Antibody variants against a bacterial molybdopterin synthase sulfur carrier subunit

An asparagine sits at the end of a helix, between a lysine and a tyrosine, on the face of the bacterial molybdopterin synthase sulfur carrier subunit that this antibody Fv addresses. All structures and binding effects here are computed predictions, and none comes from experiment.

Target sequence: MKIRIKAFASVRELCGFDEKELTVSEGITVRELLRQMKKNYRPLEELDGTLLFAVNEKYCAVDTPLADEDVLAIFPPVSGG

Starting Fv: VH: QVQLLESGAVLARPGTSVKISCKASGFNIKYYMIHWVKQRPGQGLEWIGGNYFYYGLAMYDPKFQGRVTITADTSTSTVFMELSSLRSEDTAVYYCAREEIGNLLYWGQGTLVTVSS VL: DIQMTQSPSSLSASVGDRVTITCKASQDIDNFLSWYQQKPEKAPKSLIYYAKVLADGVPSRFSGSGSGTDYTLTISSLQPEDFATYYCLQTDDDLYTFGGGTKVEIK

This is the structural model for those sequences.
Amino acid sequence: MKIRIKAFASVRELCGFDEKELTVSEGITVRELLRQMKKNYRPLEELDGTLLFAVNEKYCAVDTPLADEDVLAIFPPVSGG
Amino acid sequence: QVQLLESGAVLARPGTSVKISCKASGFNIKYYMIHWVKQRPGQGLEWIGGNYFYYGLAMYDPKFQGRVTITADTSTSTVFMELSSLRSEDTAVYYCAREEIGNLLYWGQGTLVTVSS
Amino acid sequence: DIQMTQSPSSLSASVGDRVTITCKASQDIDNFLSWYQQKPEKAPKSLIYYAKVLADGVPSRFSGSGSGTDYTLTISSLQPEDFATYYCLQTDDDLYTFGGGTKVEIK
Repeated sequence: MKIRIKAFASVRELCGFDEKELTVSEGITVRELLRQMKKNYRPLEELDGTLLFAVNEKYCAVDTPLADEDVLAIFPPVSGG
Repeated sequence: QVQLLESGAVLARPGTSVKISCKASGFNIKYYMIHWVKQRPGQGLEWIGGNYFYYGLAMYDPKFQGRVTITADTSTSTVFMELSSLRSEDTAVYYCAREEIGNLLYWGQGTLVTVSS
Repeated sequence: DIQMTQSPSSLSASVGDRVTITCKASQDIDNFLSWYQQKPEKAPKSLIYYAKVLADGVPSRFSGSGSGTDYTLTISSLQPEDFATYYCLQTDDDLYTFGGGTKVEIK
């Protein structure tokens, strides 16, 4: 299936893209997708805090399954302060 | 639609350098890792290296380290591979490929480089 | 360096046969293994990635299995167009490694 990934704010600089299309397995979760993207995702793991995710403009947990043509957005962690 | 179009065949002498190109269309080369793959006549596939141009993160197989450079010109959407100090065993077809999460999904048609005295 | 041992190096089979090709990595590669088909004088074609995911347009007679260090490509019922050379590729490490290839020939 095809999905679109969008990186926002500081995540764009850490991922090295604004938006791109990916071909992935049916029913992949956000967690598993990030694991497979390990080369692009490793810089993000250095952020102290939890990244925020949205599927089709609705915030979601990492165990959320993705569907064909979904848009996954990745946002930087919320500042503690 | 994604397409990779490689430059034409090259005849080169030992000890010289060759620079071959891979013109990309349908995507921004800055945001994908582009690889080069070697295949000698009648032999298997051999990974040369790749570069993620947004960061300039180049990685090369040790067999080619010091002789190969993978670069890009984003204004022309073109990826290059330069191989120096050519030897007879460098005679091969060279493919460019775009990676999509551990998958070399899109391939160029291959460029034959012939090294002969 | 992760070494990839692909076997067999060649095999002869008939149309309709079940064919299995294996790749063994020198260390756990966490399913970061892809399979490619190459016909003479053509660029390789992606068949399977992340060990088990079928690439778009690839017939369902192709499947991938395995985990850790041991991976298998299976063609459930060999067709005339499947006579080709097959390669695995590990992408877990920063330095990628192809298997040595398996030539599937008509018997």

HC and LC mark the antibody's heavy and light chains, each numbered sequentially; residues without either label belong to the target. Initially, HC tyrosines gather around Cys15 and Gly16, with HC Tyr52 also reaching that asparagine, Asn40. HC Ile101 rests against Gln36 and Met37, while LC aspartates pair with Arg35, Lys38 and Arg42. Each variant is built on the baseline, the best design so far.

1. With histidine in place of HC Tyr52, threonine in place of HC Tyr54 and phenylalanine in place of LC Tyr50, affinity is estimated to be far below the baseline's. HC Tyr52 hydrogen-bonds to Asn40 and the Cys15 and Gly16 backbone, HC Tyr54 lies against Gly16, and LC Tyr50 hydrogen-bonds to Glu32. Shorter side chains and a missing hydroxyl could disrupt these contacts, but the variant has no reliable pose to inspect.

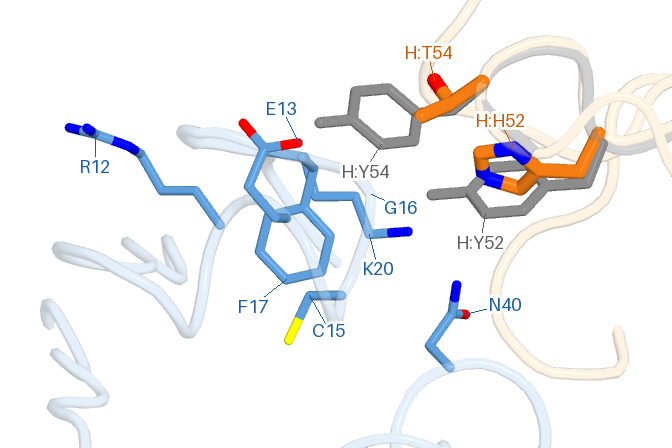
Histidine at HC 52 and threonine at HC 54 are overlaid on the earlier pose near Cys15, Gly16 and Asn40, with old side chains gray, new ones orange and target residues blue. These views use one predicted model apiece and draw its polar contacts as dashes; only those that persist from model to model count as bonds in the text.

2. The model suggests that proline in place of HC Ala58 leaves affinity lower than before. The alanine makes no steady target contact, and the variant's placement is uncertain. Proline may constrain the second HC loop unfavorably in this setting, but the contacts offer no explanation.

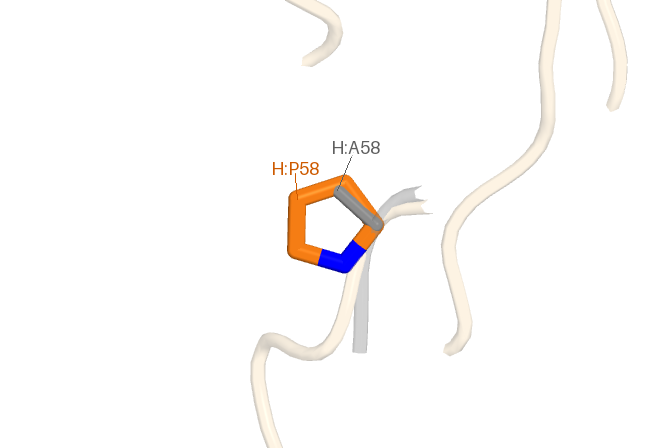
Proline at HC 58 is overlaid on the earlier pose, with no target residue close enough to draw.

3. For the variant with histidine in place of HC Tyr52, phenylalanine in place of HC Ile101 and leucine in place of LC Tyr96, predicted binding strength shrinks sharply. No dependable pose emerges. Leucine cannot reproduce LC Tyr96's hydrogen bond to Lys39, and a rigid ring may fit poorly against Gln36 and Met37. The histidine recurs from variant 1, which makes it suspect without isolating it.

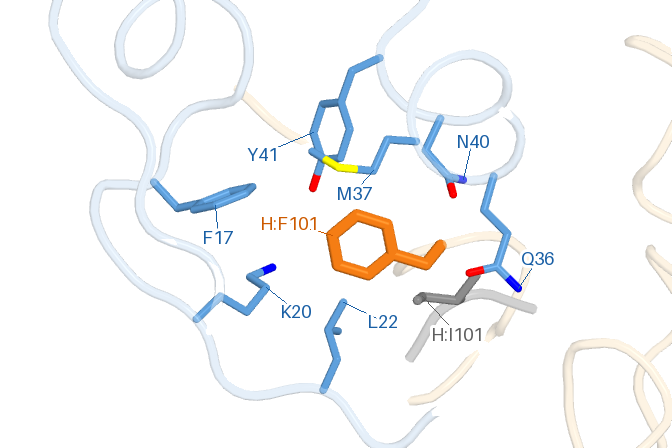
Phenylalanine at HC 101 is shown near Leu22, Gln36 and Met37.

4. Glutamine in place of HC Ile101 is flagged as probably much looser than the baseline in the model. A polar amide replaces the branched hydrocarbon that touched Gln36 and Met37, and the complex no longer settles convincingly. In this background, the amide presumably fails to compensate for the lost nonpolar contact.

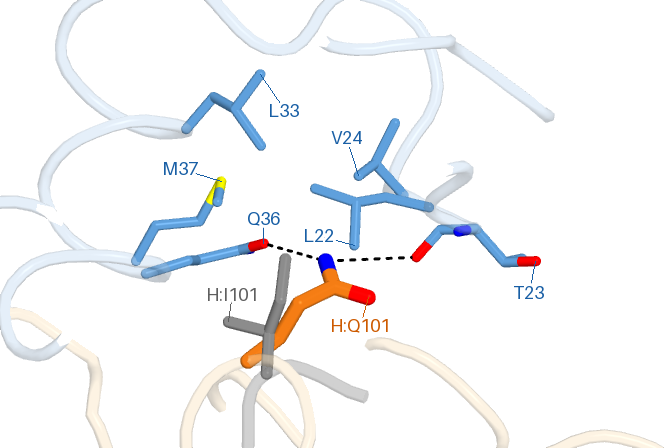
Glutamine at HC 101 is shown near Leu22, Thr23, Gln36 and Met37.

5. With proline in place of HC Ala58, methionine in place of HC Glu99 and glutamine in place of HC Ile101, affinity is estimated to be higher than the baseline's. The pose shifts. Where the glutamate had no steady partner, HC Met99 lies against Lys39 and Asn40. HC Gln101 contacts Leu22 and hydrogen-bonds to Gln36 and the Thr23 backbone, while HC Pro58 stays clear of the target. HC Tyr31 leaves Phe17 and gains Leu14, Cys15 and a backbone hydrogen bond to Asn40. Since the proline and glutamine each fared badly alone, methionine may enable a pose that suits the glutamine, though this variant cannot apportion credit. All three carry forward.

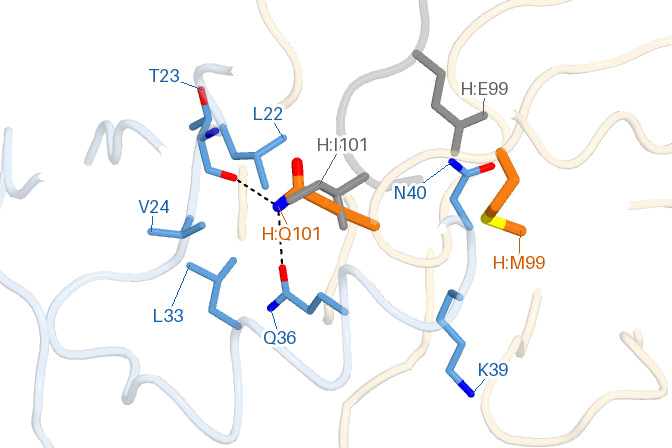
Glutamine at HC 101 and methionine at HC 99 are shown with Leu22, Thr23, Gln36, Lys39 and Asn40.

6. The model suggests that threonine in place of LC Val53 leaves affinity higher than before. Valine lay along Thr23, Val24 and Ser25. Threonine, nearly the same shape, keeps the first two contacts and hydrogen-bonds to the Ser25 backbone, so its hydroxyl probably satisfies an exposed polar group at little steric cost. LC Asp56 also gains a salt bridge to Lys2, while LC Asp92 loses one to Arg35. The threonine joins the baseline.

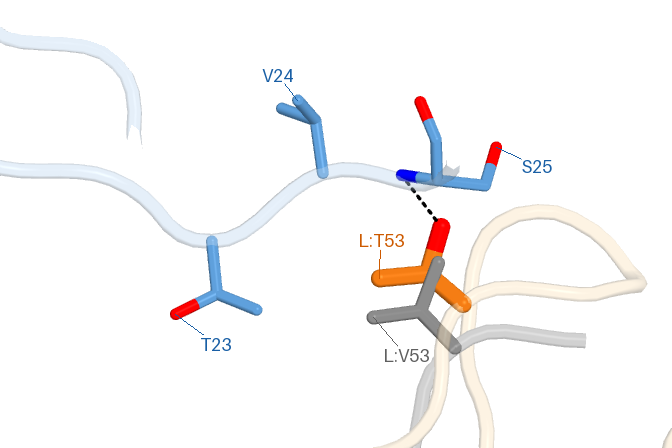
Threonine at LC 53 is shown beside Thr23, Val24 and Ser25.

7. For the variant with phenylalanine in place of both HC Tyr32 and HC Leu57, and leucine in place of HC Gly102, computed binding strength falls steeply. Its pose is unresolved. Phenylalanine lacks the hydroxyl with which HC Tyr32 can bond to Lys20 and Tyr41. The other replacements add bulk where the baseline only grazes Arg42, Gln36 and Lys39, and light contact need not mean spare room.

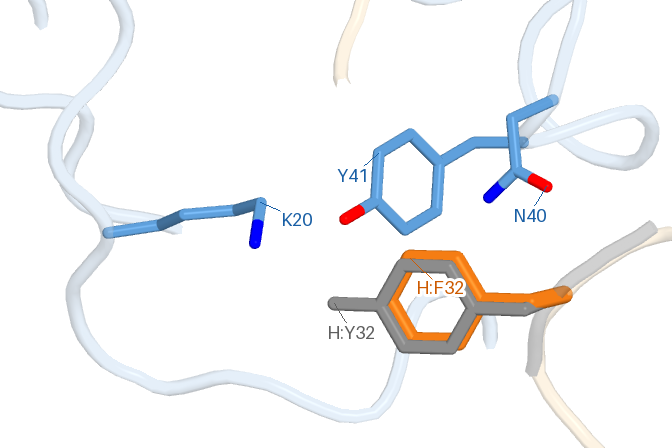
Phenylalanine at HC 32 is overlaid on the earlier pose near Lys20, Asn40 and Tyr41.

8. Alanine in place of HC Tyr54 comes out of the prediction as probably tighter than the baseline. The tyrosine touched Leu14, and alanine makes no steady contact. However, HC Tyr55 now reaches Leu14, and HC Tyr52 gains contact with Tyr41 and a hydrogen bond to the Leu14 backbone. HC Tyr32 loses its bond to Tyr41, but HC Arg98 is no longer close to the like-charged Lys20. Removing one ring may let its neighbors settle better. The alanine is retained.

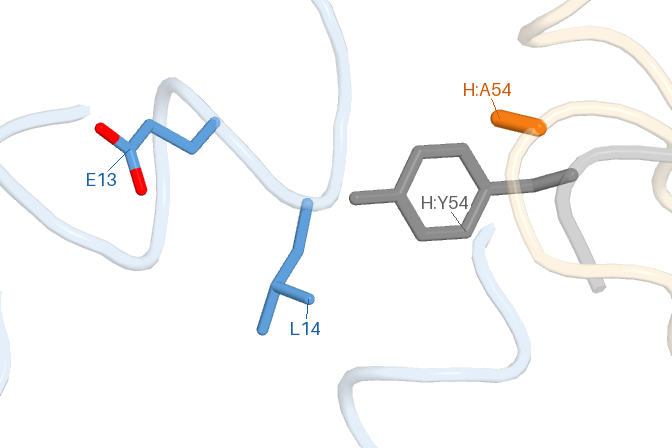
Alanine at HC 54 is shown near Glu13 and Leu14.

9. With histidine in place of HC Tyr31, glutamate in place of HC Met99 and valine in place of LC Thr53, affinity is estimated to be far below the baseline's. The latter two restore starting residues, and the pose shifts. HC His31 contacts Phe17, Glu19 and Lys20, whereas the tyrosine covered Leu14 through Gly16. HC Glu99 hydrogen-bonds to Asn40 but loses methionine's packing, and LC Val53 cannot keep the hydrogen bonds to Ser25. HC Met33 also releases Asn40. The new contacts appear to be poor compensation.

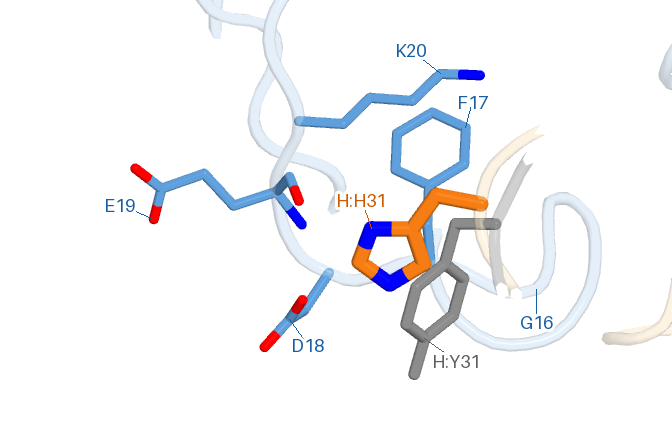
Histidine at HC 31 is shown near Phe17, Glu19 and Lys20, with the old binder overlaid on the new pose.

10. The model suggests that glutamate in place of HC Met99, on its own, leaves affinity much lower than before. Methionine fits against Lys39 and Asn40; glutamate scarcely reaches them and forms no salt bridge with the lysine. HC Met33 again loses Asn40, and HC Tyr31 loses Leu14. This isolates the methionine's value in the present baseline. A flexible, nonpolar side chain seems to suit this spot better than a carboxylate, which is costly to strip of water.

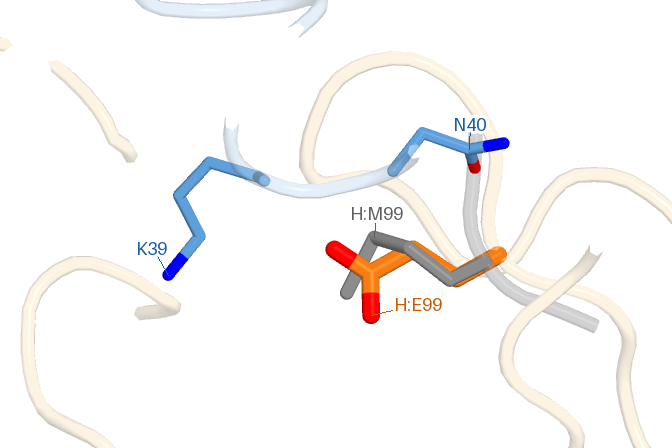
Glutamate at HC 99 is shown beside Lys39 and Asn40.

11. For the variant with aspartate in place of LC Tyr49, predicted binding strength declines. This framework tyrosine hydrogen-bonds to the Thr23 backbone, whereas aspartate, probably too short, makes no steady contact. LC Thr53 also loses its packing against Thr23, and HC Glu100 loses both Leu22 and its salt bridge to Lys20. The tyrosine may therefore steady a whole set of contacts along this strand.

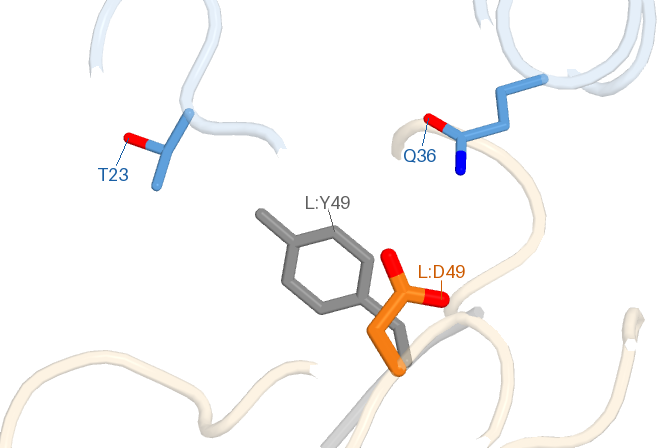
Aspartate at LC 49 is shown with Thr23 and Gln36.

12. The combination of arginine in place of HC Lys30, glutamate in place of HC Tyr32 and proline in place of LC Leu95 is flagged by the model as probably indistinguishable from the baseline. HC Glu32 turns tyrosine's hydrogen bond to Lys20 into a salt bridge and bonds to Asn40 and Tyr41. The other two positions make no steady contact before or after. Possibly offsetting the gains, HC Arg98 approaches Lys20 and LC Asp94 loses its salt bridge to Arg42. The baseline stands.

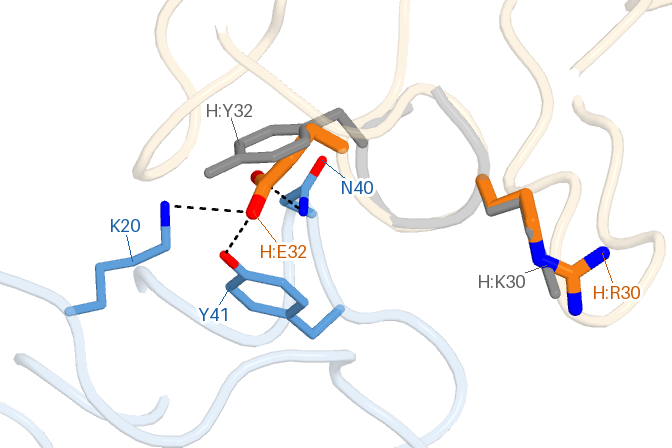
Glutamate at HC 32 and arginine at HC 30 are shown with Lys20, Asn40 and Tyr41.

13. With only glutamate in place of HC Tyr32, affinity is estimated to be close to the baseline's. The same bonds to Lys20, Asn40 and Tyr41 form, and this time LC Asp94 keeps Arg42, so that loss is unlikely to explain the previous tie. Desolvating the glutamate and again bringing HC Arg98 near Lys20 may cancel the benefit. The tyrosine stays.

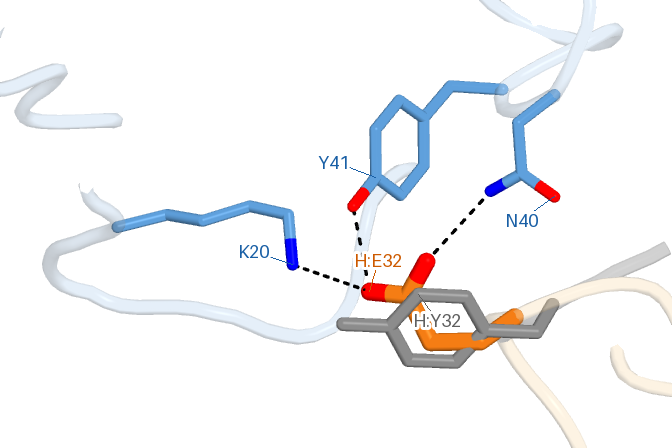
Glutamate at HC 32 is shown among Lys20, Asn40 and Tyr41.

14. The model suggests that arginine in place of HC Lys30 leaves affinity about where it was. Neither side chain steadily contacts the target, and the positive charge is preserved, so there is presumably little for the target to sense. The lysine remains.

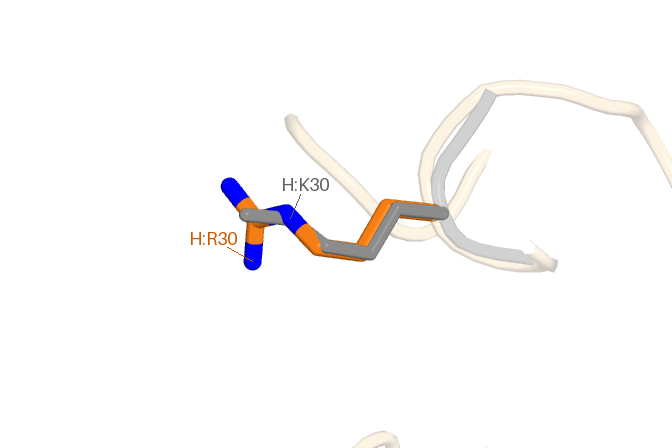
Arginine at HC 30 is shown with no target residue near enough to draw.

15. For the variant with asparagine in place of HC Met33, methionine in place of HC Tyr52 and tyrosine in place of LC Phe32, modelled binding strength shrinks greatly. No credible pose is found. HC Met33 and HC Tyr52 together cover Asn40 through Pro43, the tyrosine also bonding to the Leu14 backbone, while LC Phe32 lies across Arg35, Gln36 and Lys39. Losing nonpolar surface and the HC tyrosine's hydroxyl could be costly, but the three effects cannot be separated.

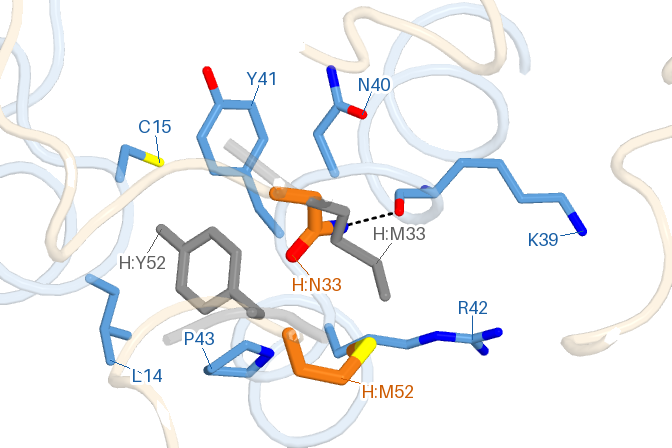
Methionine at HC 52 and asparagine at HC 33 are shown near Leu14, Asn40, Tyr41, Arg42 and Pro43.

16. Together, isoleucine in place of HC Tyr32, tryptophan in place of HC Tyr55 and glutamine in place of LC Thr91 are predicted to make binding much looser than the baseline's. The variant cannot be placed with confidence. Isoleucine cannot hydrogen-bond to Lys20, and tryptophan may be too broad where HC Tyr55 touches Leu14 and Pro43 and bonds to the Glu13 backbone. LC Thr91 engages Lys39 through a backbone hydrogen bond, so glutamine's effect is harder to judge.

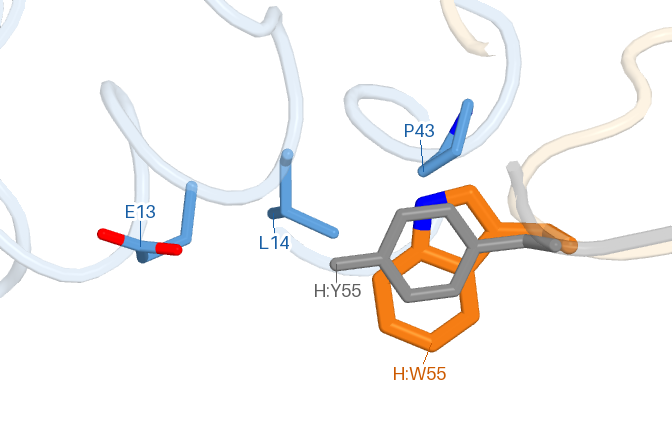
Tryptophan at HC 55 is shown with Glu13, Leu14 and Pro43.

17. With valine in place of HC Tyr31, phenylalanine in place of HC Tyr32 and tryptophan in place of LC Phe32, affinity is estimated to be far lower than the baseline's. Here too the pose is uncertain. Valine is probably too small to cover Leu14 through Gly16, phenylalanine forfeits the Lys20 hydrogen bond, and tryptophan may crowd the helix at Gln36. Any of these could contribute.

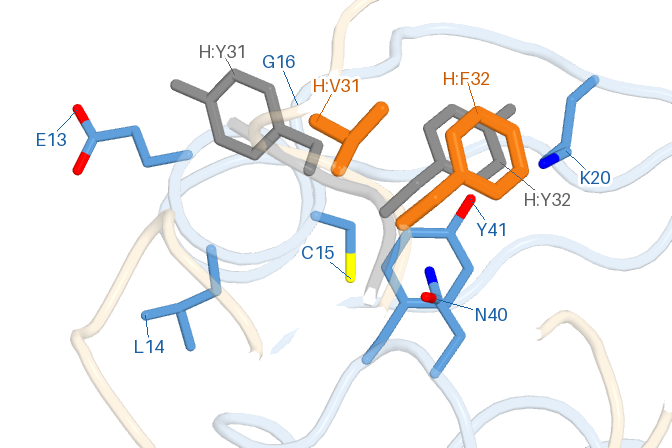
Valine at HC 31 and phenylalanine at HC 32 are overlaid on the earlier pose near Leu14, Cys15, Gly16, Lys20 and Asn40.

The best design overall is variant 8, carrying HC Ala54, HC Pro58, HC Met99, HC Gln101 and LC Thr53. Its interface is modelled with confidence, and its predicted binding is far better than that of the starting Fv.

Final Fv: VH: QVQLLESGAVLARPGTSVKISCKASGFNIKYYMIHWVKQRPGQGLEWIGGNYFAYGLPMYDPKFQGRVTITADTSTSTVFMELSSLRSEDTAVYYCARMEQGNLLYWGQGTLVTVSS VL: DIQMTQSPSSLSASVGDRVTITCKASQDIDNFLSWYQQKPEKAPKSLIYYAKTLADGVPSRFSGSGSGTDYTLTISSLQPEDFATYYCLQTDDDLYTFGGGTKVEIK

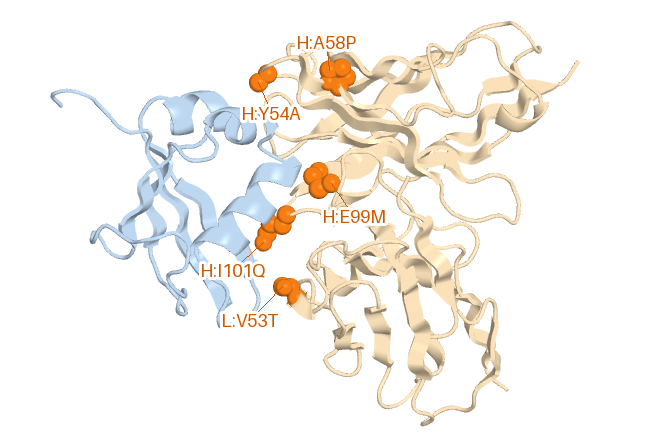
The final complex is shown with the target pale blue, the binder pale orange and the side chains that differ from the start as orange spheres.

The predictions favor close packing around Lys39 and Asn40, with methionine at HC 99 and support from HC Met33 and LC Phe32. Along Thr23 to Ser25 they favor neutral hydrogen-bonding side chains: tyrosine at LC 49, threonine at LC 53 and glutamine at HC 101, the last successful only alongside HC Met99 and HC Pro58. Near Leu14, the preferred arrangement is tyrosine at HC 31, 52 and 55 with a small residue at HC 54, although those three tyrosines are never tested singly. HC 32 accepts tyrosine or glutamate, both able to engage Lys20. Acidic residues at HC 100 and LC 30, 56 and 94 meet Lys20, Arg35, Lys2 and Arg42, respectively.

The predictions disfavor acids at HC 99 and LC 49, and combinations that disturb several interface aromatics at once. Extra charged contacts do not necessarily help, particularly when a positive binder residue also moves close to Lys20.